Nanobody edits against a Streptomyces peptidoglycan binding-like domain-containing protein

The target is a peptidoglycan binding-like domain-containing protein from Streptomyces, possibly one domain of it: MTSPASKAPEADRTADEGAETLDETPRPEPAPVLSKGMSGAEVLEMQRRLNQIGRSLKVEEDGQYNGNEVRAISRYQNMFGVEGDPQGVYGPATRSSLESRTQV

Starting nanobody, numbered sequentially rather than by an antibody scheme: QVQLQESGGGLVQPGGSLRLSCAASGLTFSKTVMGWFRQAPGKEREFVAMISVSGGFADYADSVKGRFTISRDNGKNTVYLQMDSLKPEDTAVYYCAADPLFAGGTLGSGHIGSWGQGTQVTVSS

Backbone model:
Amino acid sequence: MTSPASKAPEADRTADEGAETLDETPRPEPAPVLSKGMSGAEVLEMQRRLNQIGRSLKVEEDGQYNGNEVRAISRYQNMFGVEGDPQGVYGPATRSSLESRTQV
Amino acid sequence: QVQLQESGGGLVQPGGSLRLSCAASGLTFSKTVMGWFRQAPGKEREFVAMISVSGGFADYADSVKGRFTISRDNGKNTVYLQMDSLKPEDTAVYYCAADPLFAGGTLGSGHIGSWGQGTQVTVSS
């Protein structure tokens, strides 16, 4: 009964010293949902990723989410069968899909 | 592992038609973007067409728009290329590709998941 199936993680005992907490990265913030009317660095990154796919998904890299981005994101979602985000909205499912195929 | 088998190539006169097929296995076909590329002797492999996972949206190279039609049958794990109004410049080996998009913005280059062996299309000149 004193031999539980759980193994005592050897590494977490040294974490008690606080030294391993020094290496702890901040909890990641949820990535923002991007949609028409928004602007900024996250929109610019989305545009650059769309342009890596290219063809009918190309947009201007101006950091502005307007009708062109709505159209391009909607086409991306239809092309790859992305579910879980509104049409033309760069939500978590669309971001995950696009980021899996592209690099910054 | 992914296997792609092209068929339907051959010799045809200018103005003629051919239909290419590509049978796919080793992938979840209904969730995979499919495409066609071609390579003429002495030229780089170039994009021809690609089709959405549902088959409801297709994109084409400008040189084939209006003459070629890509389609898919997810029940048969098969993608097709109907080629009409063929021209001598369409002469090439045609390749099927699974998930042809990749980082860097170039279709069909080094990050393509899989290619078939190709099927020869020759339009007599």

All structures and outcomes here are predicted, and none is measured.

The first candidate is D59E+F102L+A103L, and its predicted effect is neutral. In the starting binder, CDR2 residue D59 forms a salt bridge with target R55 and a hydrogen bond to the target's S56 backbone. In a shifted pose, E59 pairs instead with target R75 and rests against M79, so an acid here apparently has a choice of arginines. Binder Y60 loses its backbone hydrogen bond to target R55, while binder F57 and L102 reach target N78 and I53 respectively. L103 has no lasting partner. The starting design remains the baseline.

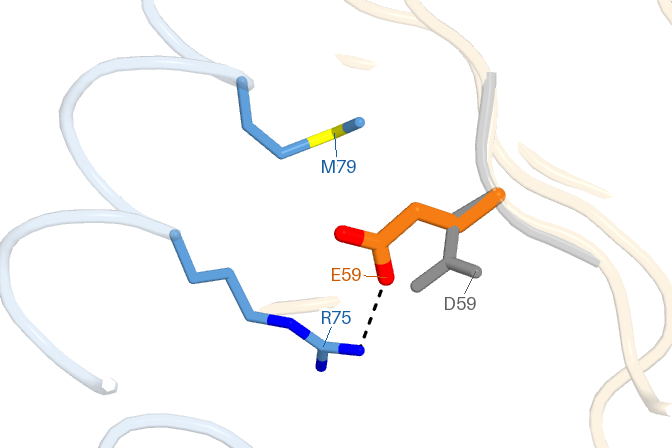
D59E with target R75 and M79, showing the old side chain in gray, the new one in orange and target residues in blue. These views use one predicted model apiece and draw its polar contacts as dashes; a bond that most other predictions lack is treated as absent in the text.

D99Y+L101F, in CDR3, is expected to be a weaker binder. In the baseline, D99 forms a salt bridge with target R101, and binder L101 lies against target I53 and F80. The candidate cannot be placed reliably on the target, and either the lost charge or the bulkier rings could be responsible.

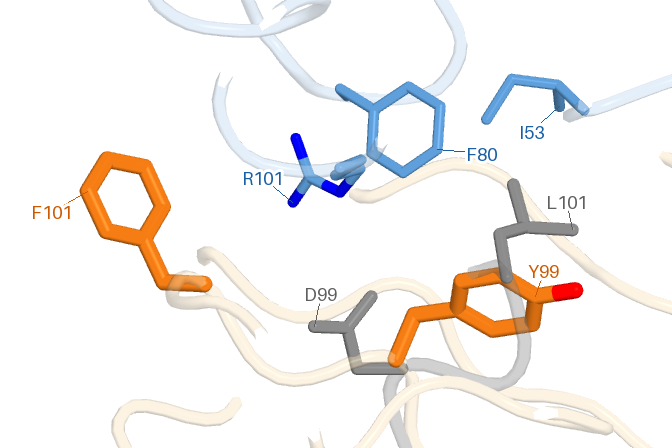
L101F and D99Y laid onto the baseline pose, with target I53, F80 and R101.

For D59L+D99N+T106R, the predicted effect is strongly negative. The edits remove the acids that pair with target R55 and R101, and add a positive charge where T106 grazes target Q52. The pose is uncertain, but a poorer charge match with those arginines is a plausible cause.

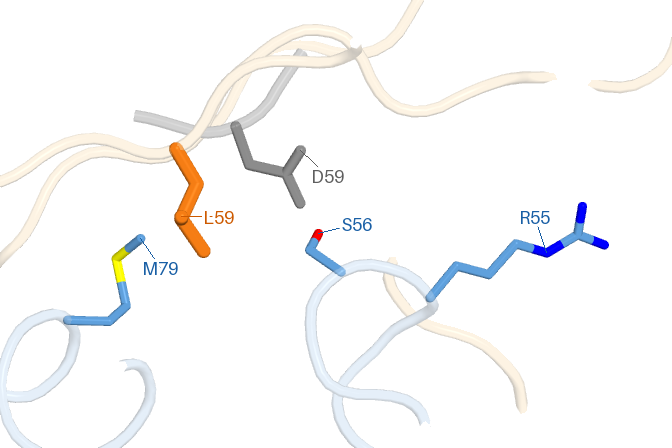
D59L with target R55, S56 and M79.

A103P+G105A+L107D is expected to bind about as well as the baseline and is not kept. Binder A103 and G105 only brush the target, while L107 leans on target R55. None of their replacements holds a contact, and binder D59 loses its salt bridge to R55, which suggests that these interactions are dispensable.

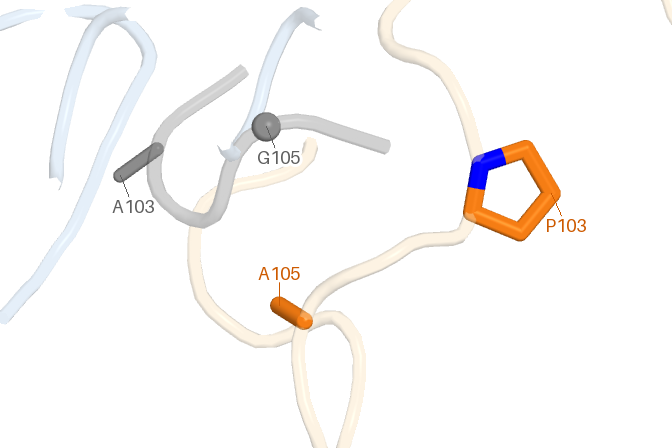
A103P and G105A, with no target residue close enough to draw.

D59Y+D99S is expected to be a much weaker binder, and it has no dependable pose. Both acids facing the target's arginines are again gone. Tyrosine and serine can form hydrogen bonds, but their neutral hydroxyls seem to be poor substitutes.

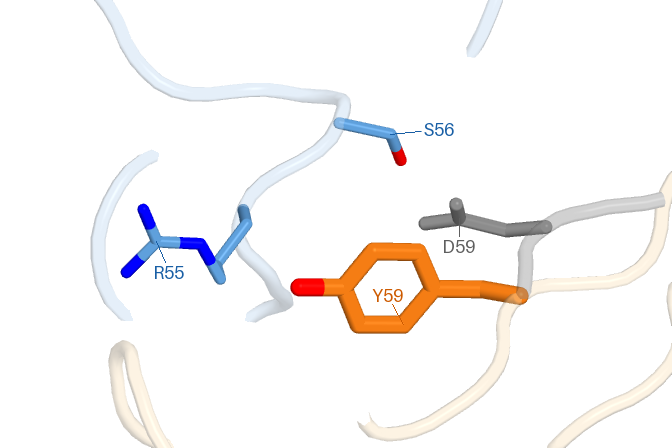
D59Y with target R55 and S56.

The predicted effect of S52G+V53F, in CDR2, is negative. Binder S52 sits against target M79, while V53 touches target F80 and shares a backbone hydrogen bond with M79. The new arrangement is unclear, though the altered side-chain sizes may disturb this close fit.

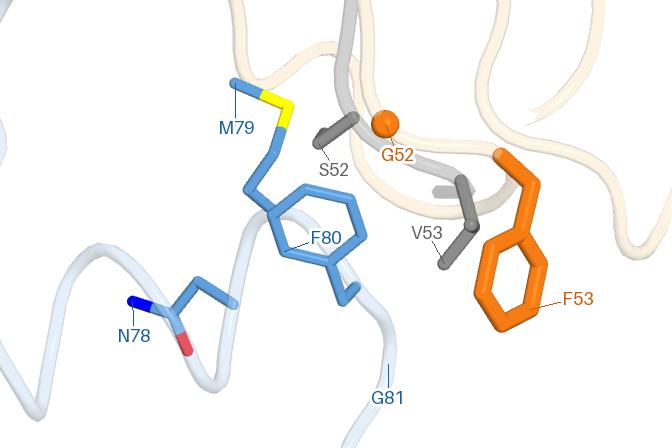
V53F and S52G with target N78, M79, F80 and G81.

A103R alone is expected to give a weaker binder. This CDR3 alanine only skims target R101, T102 and Q103, and the candidate has no trustworthy pose, so the contacts do not explain the loss.

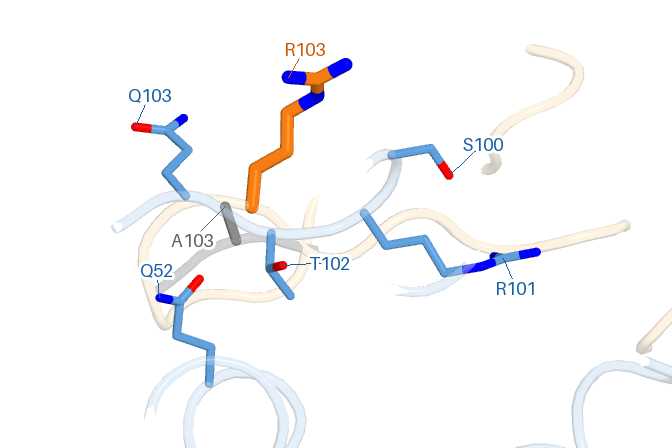
A103R with target Q52, S100, R101, T102 and Q103.

I51E+D59Q+L101I has a strongly negative predicted effect. It puts a charge at binder position 51, on the fringe of target M79, neutralizes the acid facing target R55, and reshapes the side chain against target I53 and F80. The pose is unresolved, and the three effects cannot be separated.

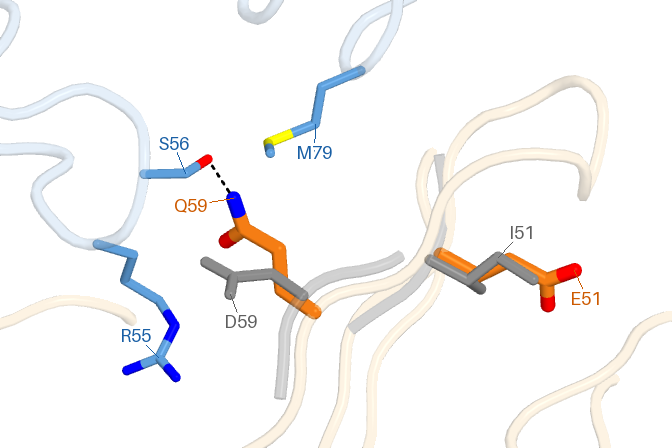
D59Q and I51E with target R55, S56 and M79.

With I51V, predicted binding is essentially unchanged, and the baseline stays. Both side chains make only glancing contact with target M79. The salt bridge between binder D59 and target R55 again disappears at no evident cost.

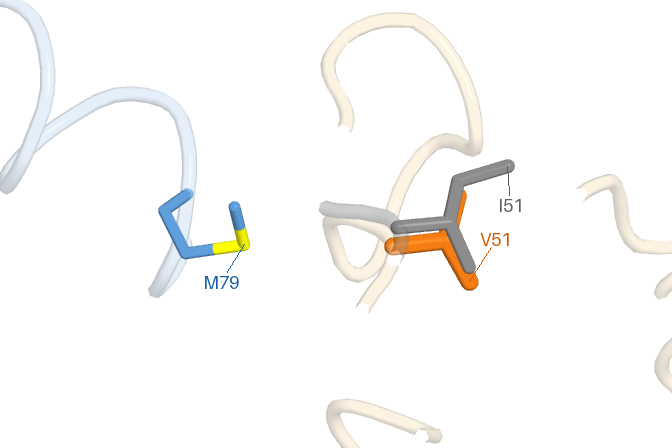
I51V with target M79.

D59H+A103D+G104S is expected to be a weaker binder. Histidine replaces the acid that engages target R55 and S56, while the CDR3 edits alter marginal contacts near target R101 and Q52. No reliable pose emerges, but an acid at 103 does not appear to compensate for one lost at 59.

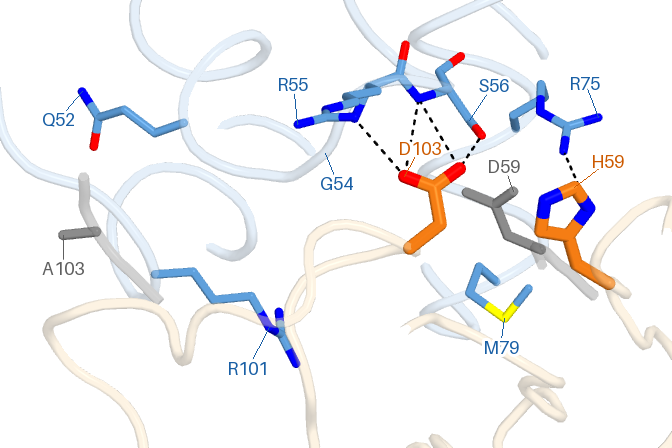
D59H and A103D with target residues including R55, S56, R75 and R101.

F57L+L101G+A103R is expected to be a much stronger binder and becomes the baseline. Where binder F57 meets only target M79, L57 nestles against R75, N78 and M79. The pose shifts, the backbone of binder A58 gains a hydrogen bond to target R75, and binder D59 moves its salt bridge from R55 to R75. In CDR3, G101 gives up the contacts with target I53 and F80, and R103 just reaches target Q52 and Q103. The smaller leucine may let CDR2 settle against the target helix, but no edit can be credited individually. Since A103R alone is unfavorable, its effect either depends on context or is outweighed here.

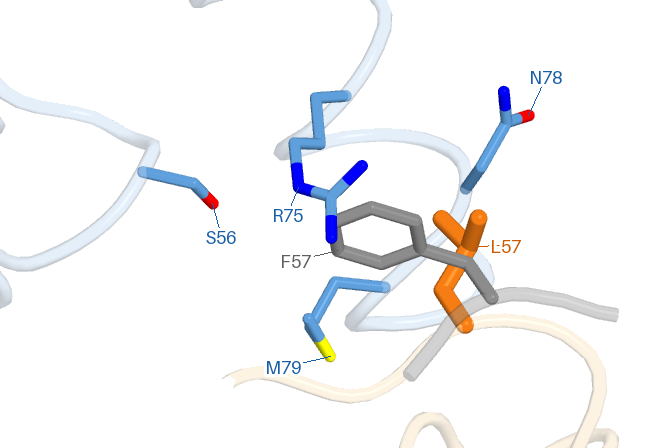
F57L with target S56, R75, N78 and M79.

For D59Y alone, the predicted effect is strongly negative. Baseline D59 lies against target R55, hydrogen-bonds to S56 and pairs with R75, whereas the tyrosine candidate has no clear placement. This single edit isolates position 59 and suggests that the site between the two arginines favors an acid over a large neutral ring.

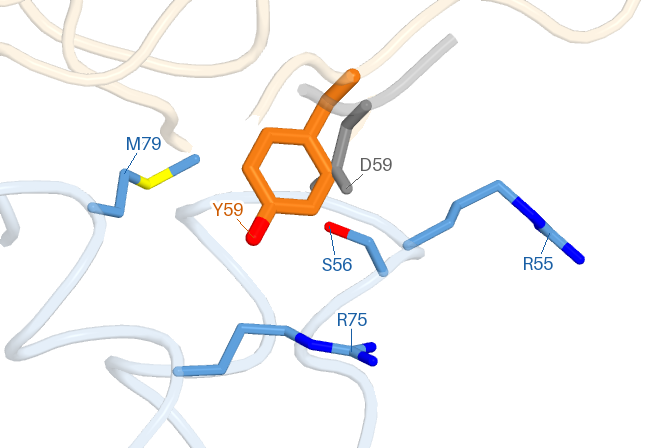
D59Y with target R55, S56, R75 and M79.

I112F, in CDR3, has a positive predicted effect and is carried forward. Neither residue keeps in touch with the target, so the contacts offer no explanation.

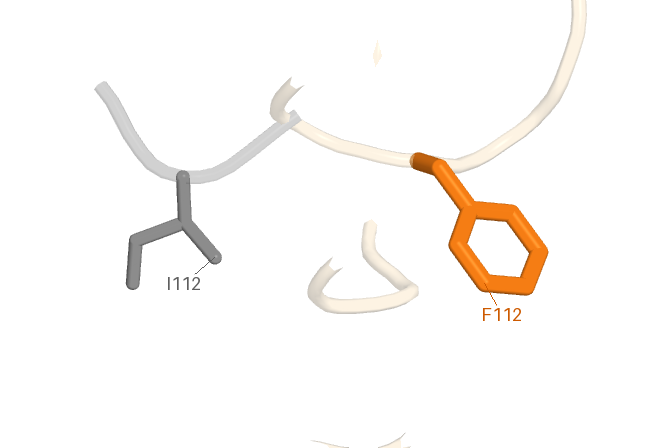
I112F, with no target residue close enough to draw.

L107N+H111I is expected to be a stronger binder, and both CDR3 edits join the baseline. H111 only grazes target Q52, but I111 fits against target I53, F80 and R101, covering nonpolar surface that binder L101 once occupied. Position 107 has no stable contact before or after. The new hydrophobic packing is a plausible explanation, although H111I is not tested alone.

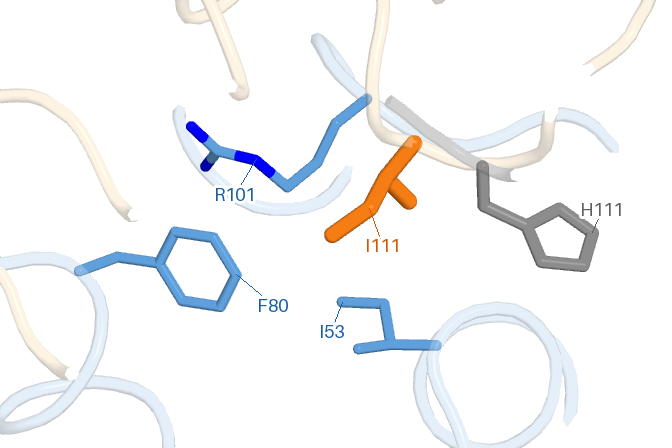
H111I with target I53, F80 and R101.

The predicted effect of S52V+R103K is strongly negative. In the baseline, S52 rests on target M79 and R103 now rests on target Q103. Branched valine might crowd M79, or lysine might fail to reproduce the arginine's contact, but the pose is too uncertain to tell.

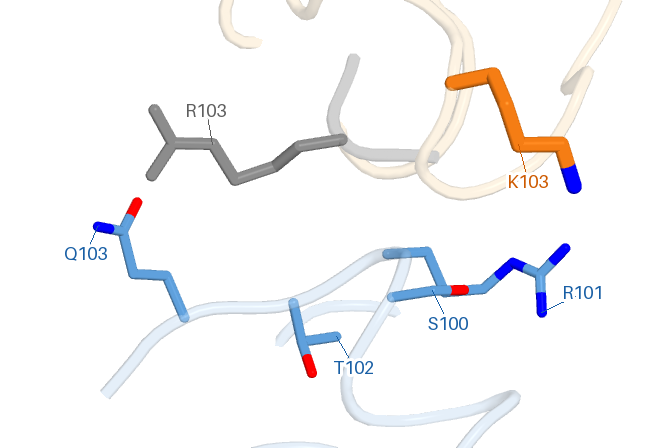
R103K laid onto the baseline pose, with target S100, R101, T102 and Q103.

P100L+F102K+S109T is expected to give a stronger binder and becomes the baseline. Binder positions 100 and 109 still lack persistent contacts, and K102 brushes target S100 and R101 where F102 brushed only S100. The unedited binder D99 gains contact with target F80, so the benefit may come indirectly from a change in CDR3 shape.

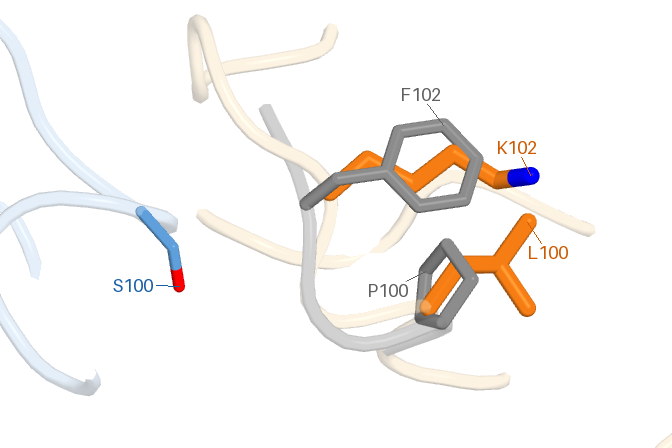
F102K and P100L with target S100.

D99G+G101P+K102L has a negative predicted effect. G99 makes a backbone hydrogen bond to target R101, but the aspartate's salt bridge and its contact with target F80 are gone. Binder P101 settles against target S100, and L102 forms a backbone hydrogen bond with S100 while lying along target R101 and T102. These added contacts apparently do not repay what is lost.

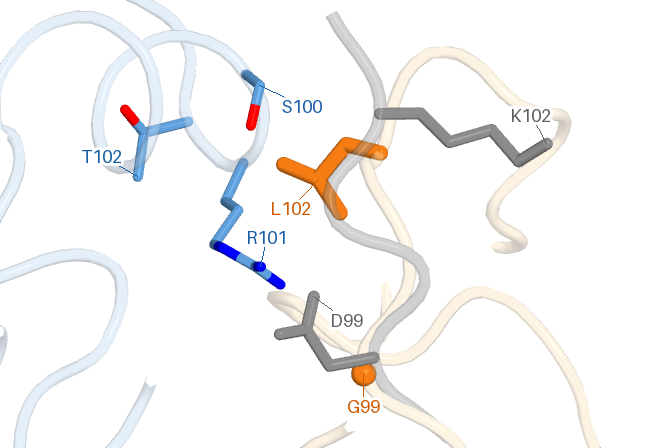
K102L and D99G with target S100, R101 and T102.

L57F+D59K+G105D is expected to be a much weaker binder. It restores the larger ring beside target M79, reverses the charge facing target R75, and adds an acid at a CDR3 position with no regular partner. The pose is uncertain, but repulsion between K59 and the target's arginines would fit the other results at that position.

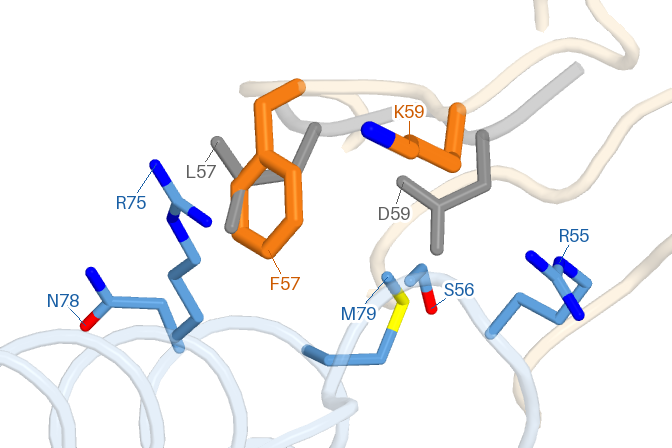
D59K and L57F with target R55, S56, R75, N78 and M79.

The best design carries F57L+P100L+L101G+F102K+A103R+L107N+S109T+H111I+I112F. It has a confidently modelled interface and is expected to be a much stronger binder than the start. Its sequence is: QVQLQESGGGLVQPGGSLRLSCAASGLTFSKTVMGWFRQAPGKEREFVAMISVSGGLADYADSVKGRFTISRDNGKNTVYLQMDSLKPEDTAVYYCAADLGKRGGTNGTGIFGSWGQGTQVTVSS

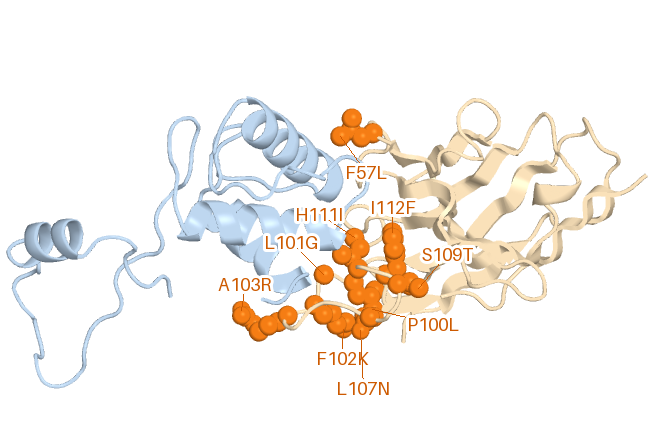
The final complex, with the target pale blue, the binder pale orange and side chains that differ from the start as orange spheres.

The predictions favor a binder that covers the target's nonpolar I53, M79 and F80 and offers acids to the neighboring arginines. Binder D59 has the clearest support, pairing with target R75 and hydrogen-bonding to S56. Glutamate is tolerated there in one combination, while every candidate without an acid at 59 fares worse. Binder D99 pairs with target R101, and every candidate replacing it also loses, though always alongside other edits.

For packing, the favored binder uses aliphatic side chains: V33 and V53 at target M79 and F80, L57 along target R75, N78 and M79, and I111 at target I53, F80 and R101. Binder F47 and M50 lie against target R55, the small S52 sits on target M79, and the backbones of binder V53 and A58 supply hydrogen bonds. The predictions argue against neutralizing either acid, putting a positive charge at 59, disturbing binder S52 and V53, or trading the D99 salt bridge for extra contacts around target S100 to T102.